# Mutations at the interface of a phosphatase minibinder

The target is a dual specificity protein phosphatase from Synechococcales.

Target sequence: MAVEPSTTQSIQRFRINWVLINDLAIGPAPRAERHIQRLKAAGIHGVLSLCSLEEAKPPQGFTDQFQCQRILLPDHRSPEVLTLHQLKSSLIALSELRQQGPVFVHCVAAVERSPLICMAWLVQQQQLNPSEALDYLMQVHPGSNPLPRQLALLKQLNETQNQ

Starting binder sequence: MNLDDYSEEELRIIARELQERFEEEMMNPDSPRRRRSGGYRFEPIPVDWDTFSVAELKGVISFFL

Modelled complex:
């Protein structure tokens, strides 16, 4: 049976959802100058991008306005499987950016990759267990849809912290 | 539950069933977890369970238990 390509979630309206107010926010990729203004008005200082420039090019001048780091993570469309090392590297980047103020984390649509990093942050920094992190994130950022392997990664991350 | 007592095929069946129940819960507008997500339409992404290692299957099961 031929499997039709899964419906890729379309680019959603730009929004900024706080995971923790004045610390960490999540949303889809900024694409326009007005998105820069919204991020600035929200007090965002740093931006962690989890997708490639080819997937979502930022608006002109974006990197002049924010402290930016980019870590490419695979999603369900990639043959590569997201690893614990990639998860930990993203958390390190997030920690570095948070030293300078509130951080906005995004991928393309904020469905898989950025929700995973935010849940990992909740597990590591806010001492939620993985199930609590999932429930909380789905409340503050509707549309989160982590993959089963990604949920297993959260469990694995939690176990290594408690040893 | 001791996951070491289960074969890889049994673990795959259990992991798939737990994930499907979670997805059914998220697609049901009356479920508690769905209500907390603000009514956002949840759309499951297909999973190729045959590519999961034993460790990965145990991880999925442990997440839901």
């Amino acid at each position: 049976m031929a499997v039709e390509p899964s419906t890729t979630q379309s680019i959603q309206r730009f929004r900024i959802n706080w995971v923790l107010i004045n610390d960490l926010a999540i949303g889809p990729a900024p694409r326009a100058e007005r998105h820069i203004q919204r991020l600035k008005a929200a007090g965002i200082h740093g931006v962690l991008s989890l997708c490639s420039l080819e997937e979502a090019k930022p608006p002109q001048g974006f990197t002049d306005q924010f402290q930016c780091q980019r870590i490419l993570l695979p999603d369900h469309r990639s043959p590569e499987v997201l690893t614990l090392h990639q998860l930990k590297s993203s958390l390190i980047a997030l920690s570095e950016l948070r030293q300078q103020g509130p951080v906005f984390v995004h991928c393309v649509a904020a469905v898989e990759r950025s929700p995973l990093i935010c849940m990992a942050w909740l597990v590591q920094q806010q001492q939620l267990n993985p199930s609590e992190a999932l429930d909380y994130l789905m409340q503050v950022h509707p549309g989160s849809n982590p993959l089963p392997r990604q949920l297993a990664l959260l469990k694995q991350l939690n176990e290594t912290q408690n040893q | 539950m001791n996951l070491d007592d289960y074969s890889e095929e049994e673990l795959r069946i259990i992991a798939r069933e737990l994930q499907e129940r979670f997805e059914e819960e998220m697609m049901n507008p009356d479920s508690p977890r769905r209500r907390r997500s603000g009514g956002y339409r949840f759309e499951p992404i297909p999973v190729d369970w045959d590519t999961f290692s034993v460790a990965e299957l145990k991880g999925v099961i442990s997440f839901f238990l």

All structures, and all judgments of whether a mutation alters binding, are computed rather than measured.

## The binder's third helix

Round 1 makes the mutation E56R in the binder's third helix, where Glu56 lies against the target's Arg149 and forms a salt bridge with it. Predicted affinity after E56R stands far below that of the parent, meaning the best design so far, here the starting sequence. The variant cannot be placed reliably on the target. Reversing the charge probably turns an attraction to Arg149 into a repulsion.

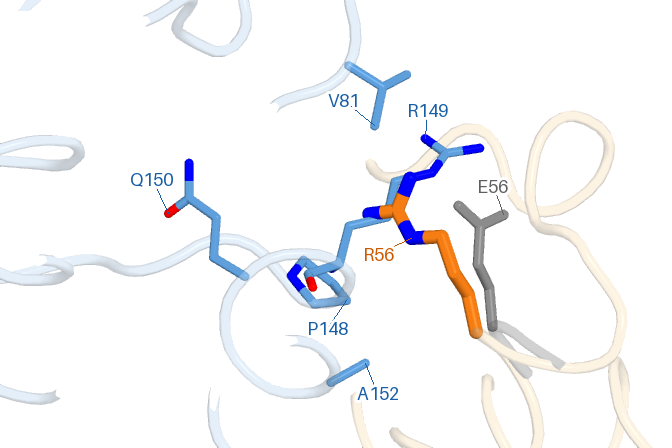
E56R overlaid on the parent's pose, with the old side chain in gray, the new one in orange and target residues, including Pro148, Arg149 and Ala152, in blue. Each close-up shows one of several predicted models, with close polar atoms joined by dashes; the discussion ignores those that don't recur across predictions.

Round 2 tests F63H near the end of the same helix, where Phe63 rests on the target's Pro130, Ser131, Leu134 and Leu151. With this mutation, affinity will probably decrease. No dependable bound structure emerges, but the polar imidazole of histidine is plausibly a poor partner for this largely nonpolar patch.

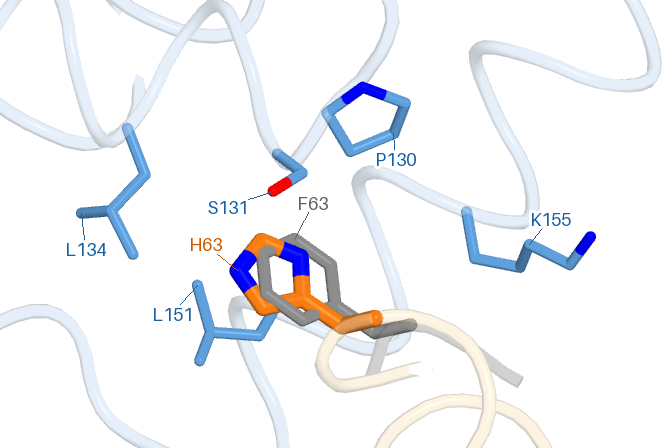
F63H beside the target's Pro130, Ser131, Leu134 and Leu151.

Round 3 replaces the same ring with a branched aliphatic side chain, F63I. Under this mutation, computed affinity hardly moves, and the parent is kept. The binder shifts, and Ile63 touches the target's Pro130 and Leu151 while making a backbone hydrogen bond to Ser131. That bond may offset the contacts lost between binder positions 63, 45 and 64 and the target's Leu134, Glu112 and Leu151, respectively.

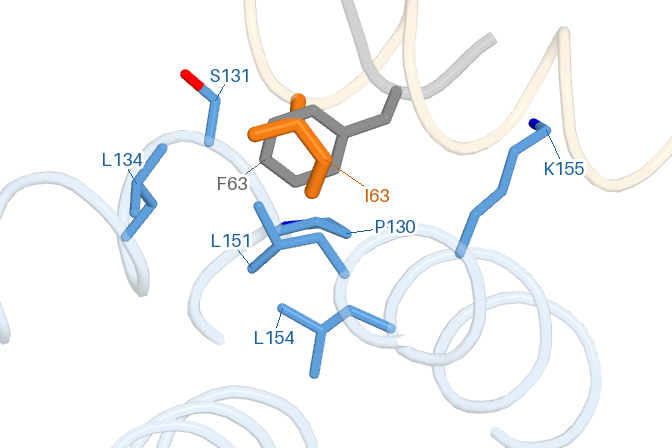
F63I among the target's Pro130, Ser131, Leu134 and Leu151.

Round 4 models V60I, enlarging a third-helix residue that sits against the target's Pro148. It appears to leave binding essentially unaffected and is not adopted. Ile60 meets the same proline, suggesting that the extra carbon fits but adds little.

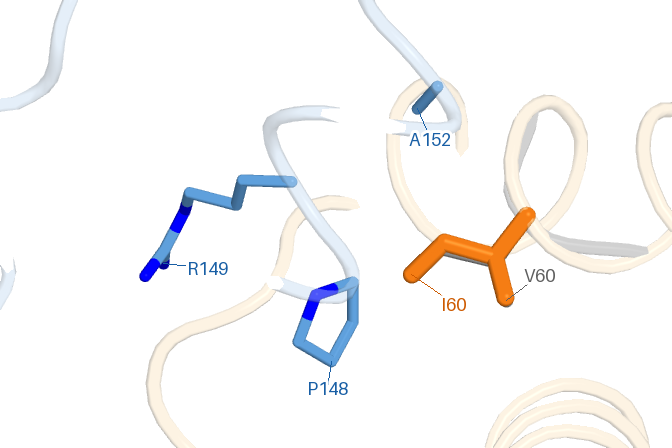
V60I near the target's Pro148, Arg149 and Ala152.

## The long loop and its flanking helices

Round 5 combines R36Y, F52W and F64V. In the binder, second-helix Arg36 forms a salt bridge with the target's Asp135, loop residue Phe52 covers Pro148 and Arg149, and third-helix Phe64 touches Leu151. The computed verdict is greatly reduced binding. No trustworthy pose is found, and the lost charge pair, the bulkier loop ring and the smaller helix residue could each contribute.

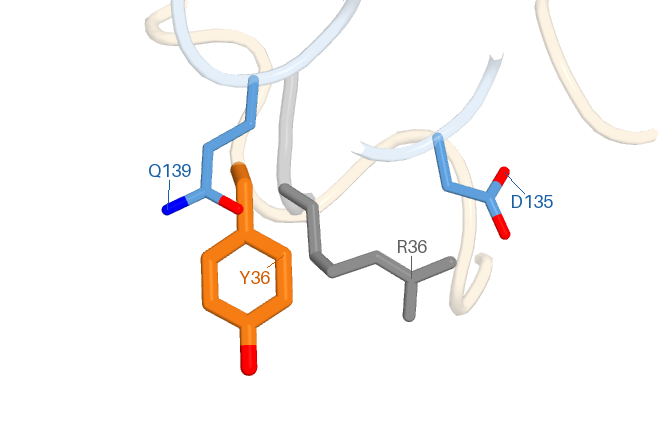
R36Y overlaid on the parent's pose, with the target's Asp135 and Gln139.

Round 6 brings together S37A, Y40P and F63Y. The binder's Ser37, in the second helix, grazes the target's Met138 and Pro142, its loop residue Tyr40 lies on Pro142 and Gly143, and its Phe63 occupies the patch around Leu151. It would seem that these mutations leave affinity lower. The bound arrangement is uncertain. Proline may constrain the loop, or the new tyrosine hydroxyl may suit the nonpolar patch poorly, but the effects cannot be separated.

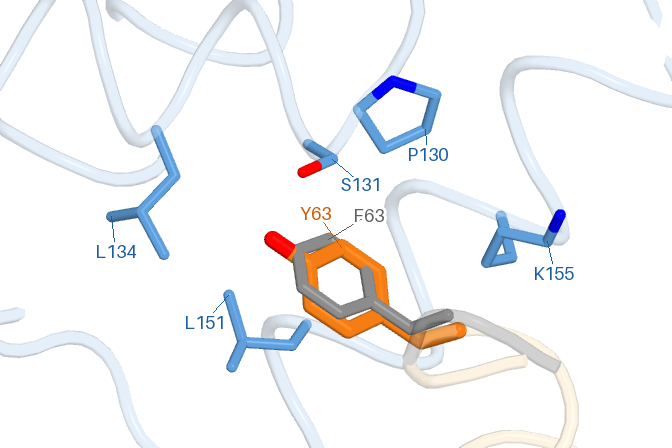
F63Y with the target's Pro130, Ser131, Leu134 and Leu151.

Round 7 introduces V47P in the binder's loop, where Val47 leans on the target's Pro148. Modelled affinity after V47P stands below that of the parent. The variant has no well-defined placement, perhaps because proline restricts the backbone and removes an amide hydrogen, changing the shape of the loop.

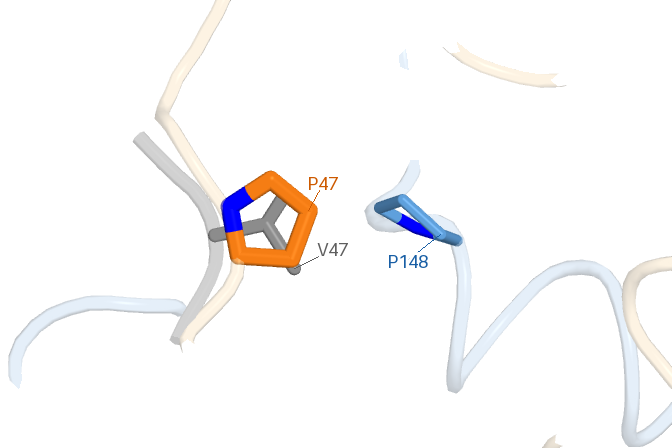
V47P next to the target's Pro148.

Round 8 alters the loop with Y40K, E43T and F52L. The binder's Tyr40 contacts the target's Pro142 and Gly143, its Glu43 makes a backbone hydrogen bond to Asn145, and its Phe52 spans Pro148 and Arg149. With these mutations, affinity is expected to decrease. Thr43 preserves the hydrogen bond and the binder's Ile45 gains contact with Asn145, but Lys40 keeps only Pro142 and Leu52 only Arg149. The loss of broad aromatic surfaces is a likely cause, although neither replacement is isolated.

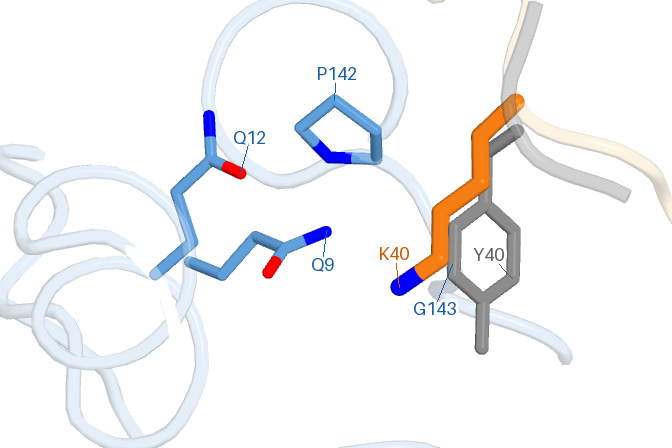
Y40K with the target's Gln9, Gln12, Pro142 and Gly143.

Round 9 joins E43T to R21E in the first helix and I61V in the third. Of these binder residues, only Glu43 steadily engages the target, through its backbone bond to Asn145. Under this combination, predicted affinity stays about level, and the parent remains. Thr43 retains the bond, as might be expected of a main-chain interaction, while Glu21 and Val61 form no lasting target contacts.

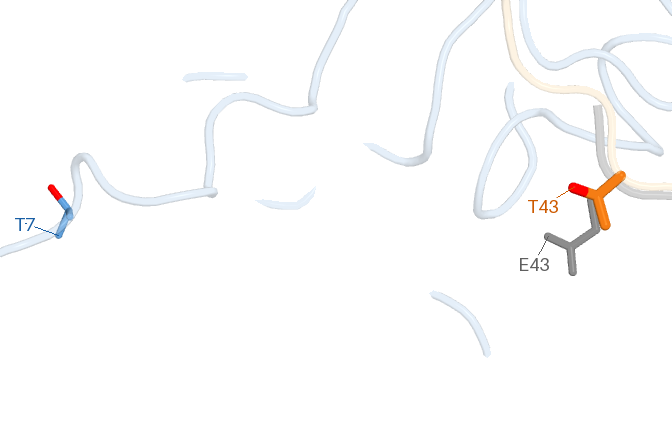
E43T with the target's Thr7.

Round 10 models F52W alone, expanding the binder ring that lies over the target's Pro148 and Arg149. It appears to impair binding severely. No credible complex results, possibly because the larger indole does not fit where the phenyl ring does. This mutation could therefore suffice to explain round 5, although its companions there are not thereby shown to be harmless.

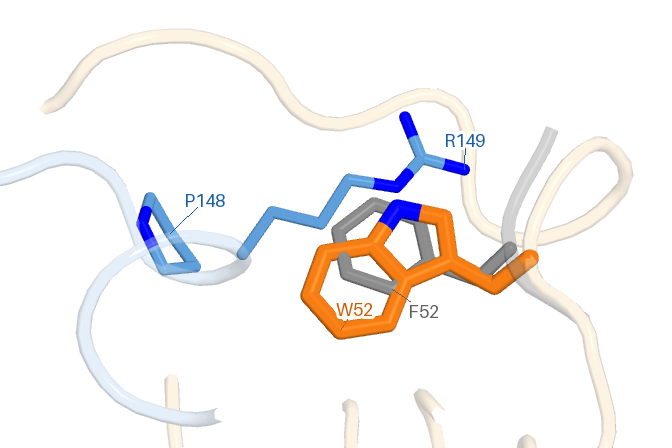
F52W beside the target's Pro148 and Arg149.

## The target surface around Leu151 and Arg149

Round 11 applies F63L to the binder residue facing the target's Pro130, Ser131, Leu134 and Leu151. The predicted verdict is improved binding, and this variant becomes the parent. Leu63 contacts Pro130 and Leu151 and makes a backbone hydrogen bond to Ser131. Elsewhere, the binder's Arg33 gains contact with the target's Met138, while its Ile45, Trp49 and Phe64 part from Glu112, Pro148 and Leu151, respectively.

Isoleucine makes the same local contacts in round 3 without a predicted gain, so those contacts do not explain the difference. Leucine branches farther from the backbone and generally suits helices better, which may let it settle more easily against the patch.

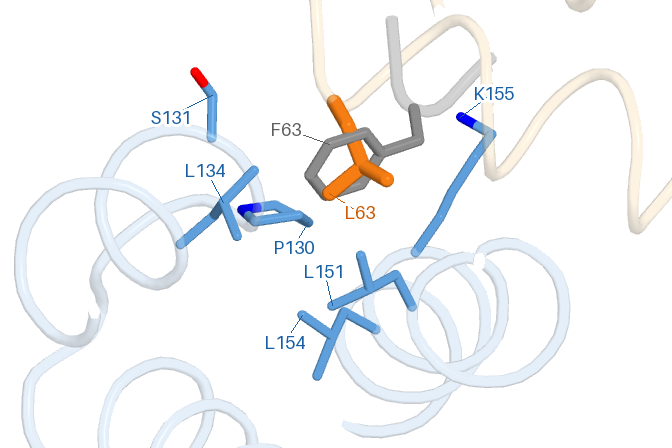
F63L among the target's Pro130, Ser131, Leu134 and Leu151.

Round 12 adds T51E, F52D and E56Q to the new parent. All three binder positions engage the target's Arg149: Thr51 by hydrogen bonding, Phe52 by packing that extends to Pro148, and Glu56 by packing and a salt bridge. It would seem that the mutations leave affinity much lower. The binder finds no convincing pose. Acidic residues near an arginine apparently cannot substitute for this particular arrangement of polar and nonpolar contacts.

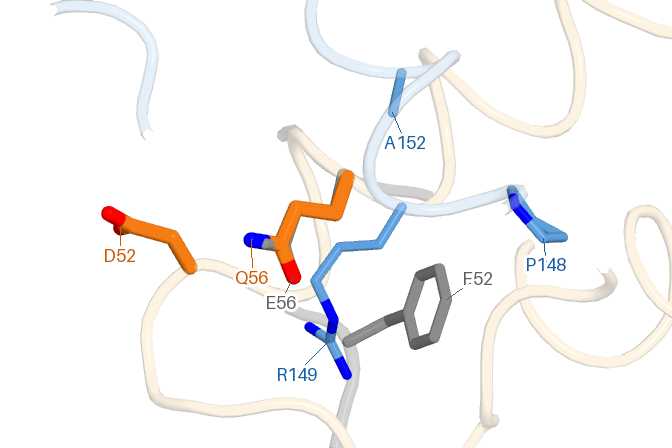
E56Q and F52D overlaid on the parent's pose, with the target's Pro148, Arg149 and Ala152.

Round 13 isolates E56Q, which keeps the approximate shape of the binder's Glu56 but removes the charge that pairs with the target's Arg149. Computed affinity after E56Q stands below that of the parent. The binder adopts a different pose, in which Gln56 merely brushes the target's Ala152 and Gln156. Together with round 1, this suggests that the negative charge itself matters.

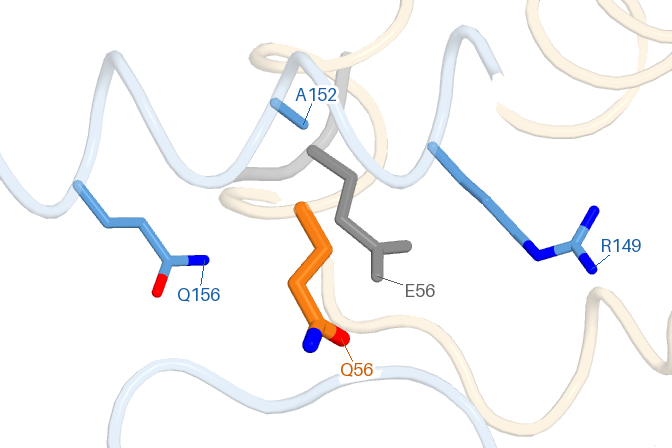
E56Q with the target's Arg149, Ala152 and Gln156.

Round 14 tests F52V, shrinking the binder side chain that covers the target's Pro148 and Arg149. In this event, affinity will probably decrease sharply. The variant's position on the target is unresolved, but valine is presumably too short to span both residues. Since tryptophan also fares badly, the site seems to require a particular size and shape as well as hydrophobicity.

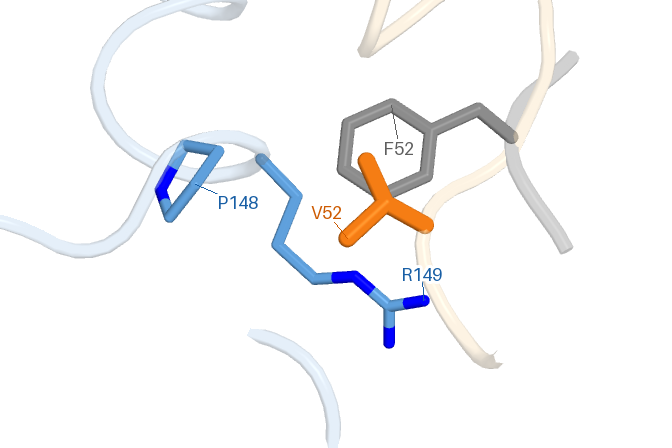
F52V next to the target's Pro148 and Arg149.

## The target surface from Pro142 to Lys155

Round 15 combines Y40P, E43T and L63I. The parent's Tyr40 rests on the target's Pro142 and Gly143, its Glu43 bonds to Asn145, and its Leu63 engages Pro130, Ser131 and Leu151. Under these mutations, modelled affinity moves steeply downward. Thr43 and Ile63 preserve their predecessors' contacts, but Pro40 reaches only Gly143, and the binder's Arg33 loses the target's Met138. Earlier rounds suggest that Thr43 is tolerated, leaving the proline and the loss of leucine as the likelier causes.

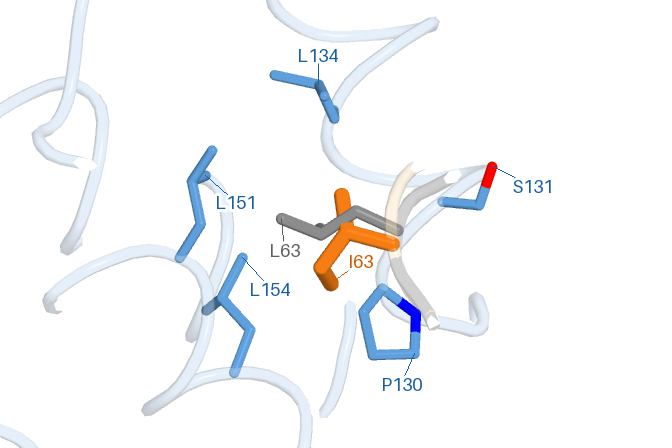
L63I with the target's Pro130, Ser131, Leu134 and Leu151.

Round 16 models M27Q in the first helix with A55Q and S62A in the third. The binder's Met27 and Ala55 have no persistent target contact, and its Ser62 only skims the target's Ser131 and Lys155. The combination appears to enhance binding and becomes the parent. Ala62 now sits against Lys155, Gln55 lightly meets the target's Gln156 and Glu159, and Gln27 has no steady partner, while the binder's Met26 loses contact with the target's Met138. Alanine may stabilize the helix and suit the aliphatic stem of the lysine, but no single mutation can be credited.

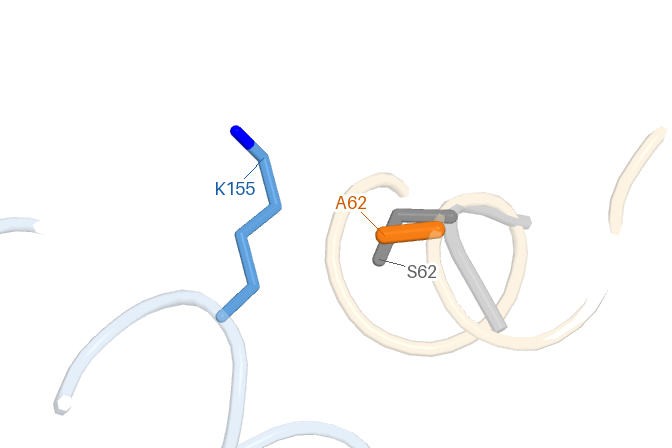
S62A beside the target's Lys155.

Round 17 introduces Y40P, T51E and G59A. The binder's Tyr40 lies on the target's Pro142 and Gly143, its Thr51 hydrogen-bonds to Arg149, and its Gly59, in the third helix, grazes Ala152 and Lys155. The computed verdict is much weaker binding. No reliable pose is available to show why. Both loop mutations also occur in earlier unfavorable combinations, but neither is tested alone, and the added methyl at position 59 could also crowd the interface.

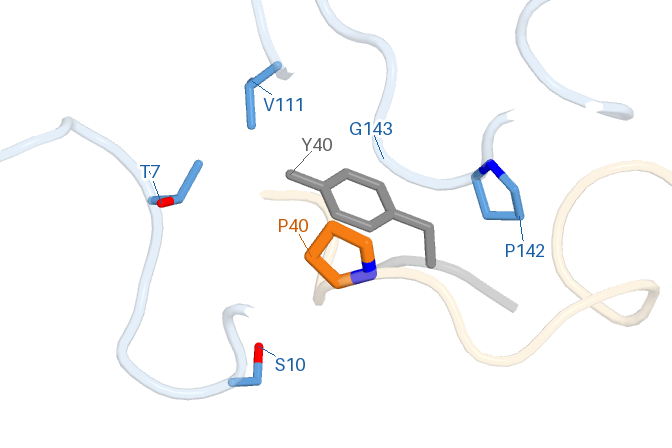
Y40P overlaid on the parent's pose, with the target's Val111, Pro142 and Gly143.

## The interface as a whole

The best design comes from round 16 and carries M27Q, A55Q, S62A and F63L. Its interface is modelled with confidence, and it is predicted to bind far better than the starting design.

Final binder sequence: MNLDDYSEEELRIIARELQERFEEEMQNPDSPRRRRSGGYRFEPIPVDWDTFSVQELKGVIALFL

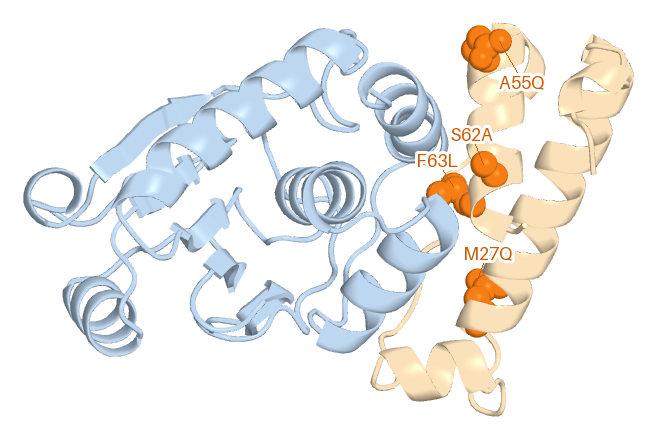
The final complex, with the target in pale blue, the binder in pale orange and the side chains that differ from the start as orange spheres.

The predictions favor a binder that closely surrounds the target's Pro148 and Arg149. On the binder, this means phenylalanine at position 52, a negative charge at 56, valine at 47 and either valine or isoleucine at 60. The nonpolar patch formed by the target's Pro130, Leu134 and Leu151 is best served by leucine at binder position 63.

Evidence from combined mutations also supports the binder's hydrogen-bonding Thr51, its aromatic Tyr40 over the target's Pro142 and Gly143, and its small Ala62 against Lys155. Binder position 43 bonds through the backbone and seems more permissive. The binder's Phe22 on the target's Leu134 and Met138, and its Arg33 paired with Asp135, belong to the final interface but remain untested.

The predictions disfavor neutralizing or reversing the charge at 56, enlarging or shrinking the side chain at 52, placing a polar ring at 63, and introducing proline at loop position 47 or, less certainly, 40.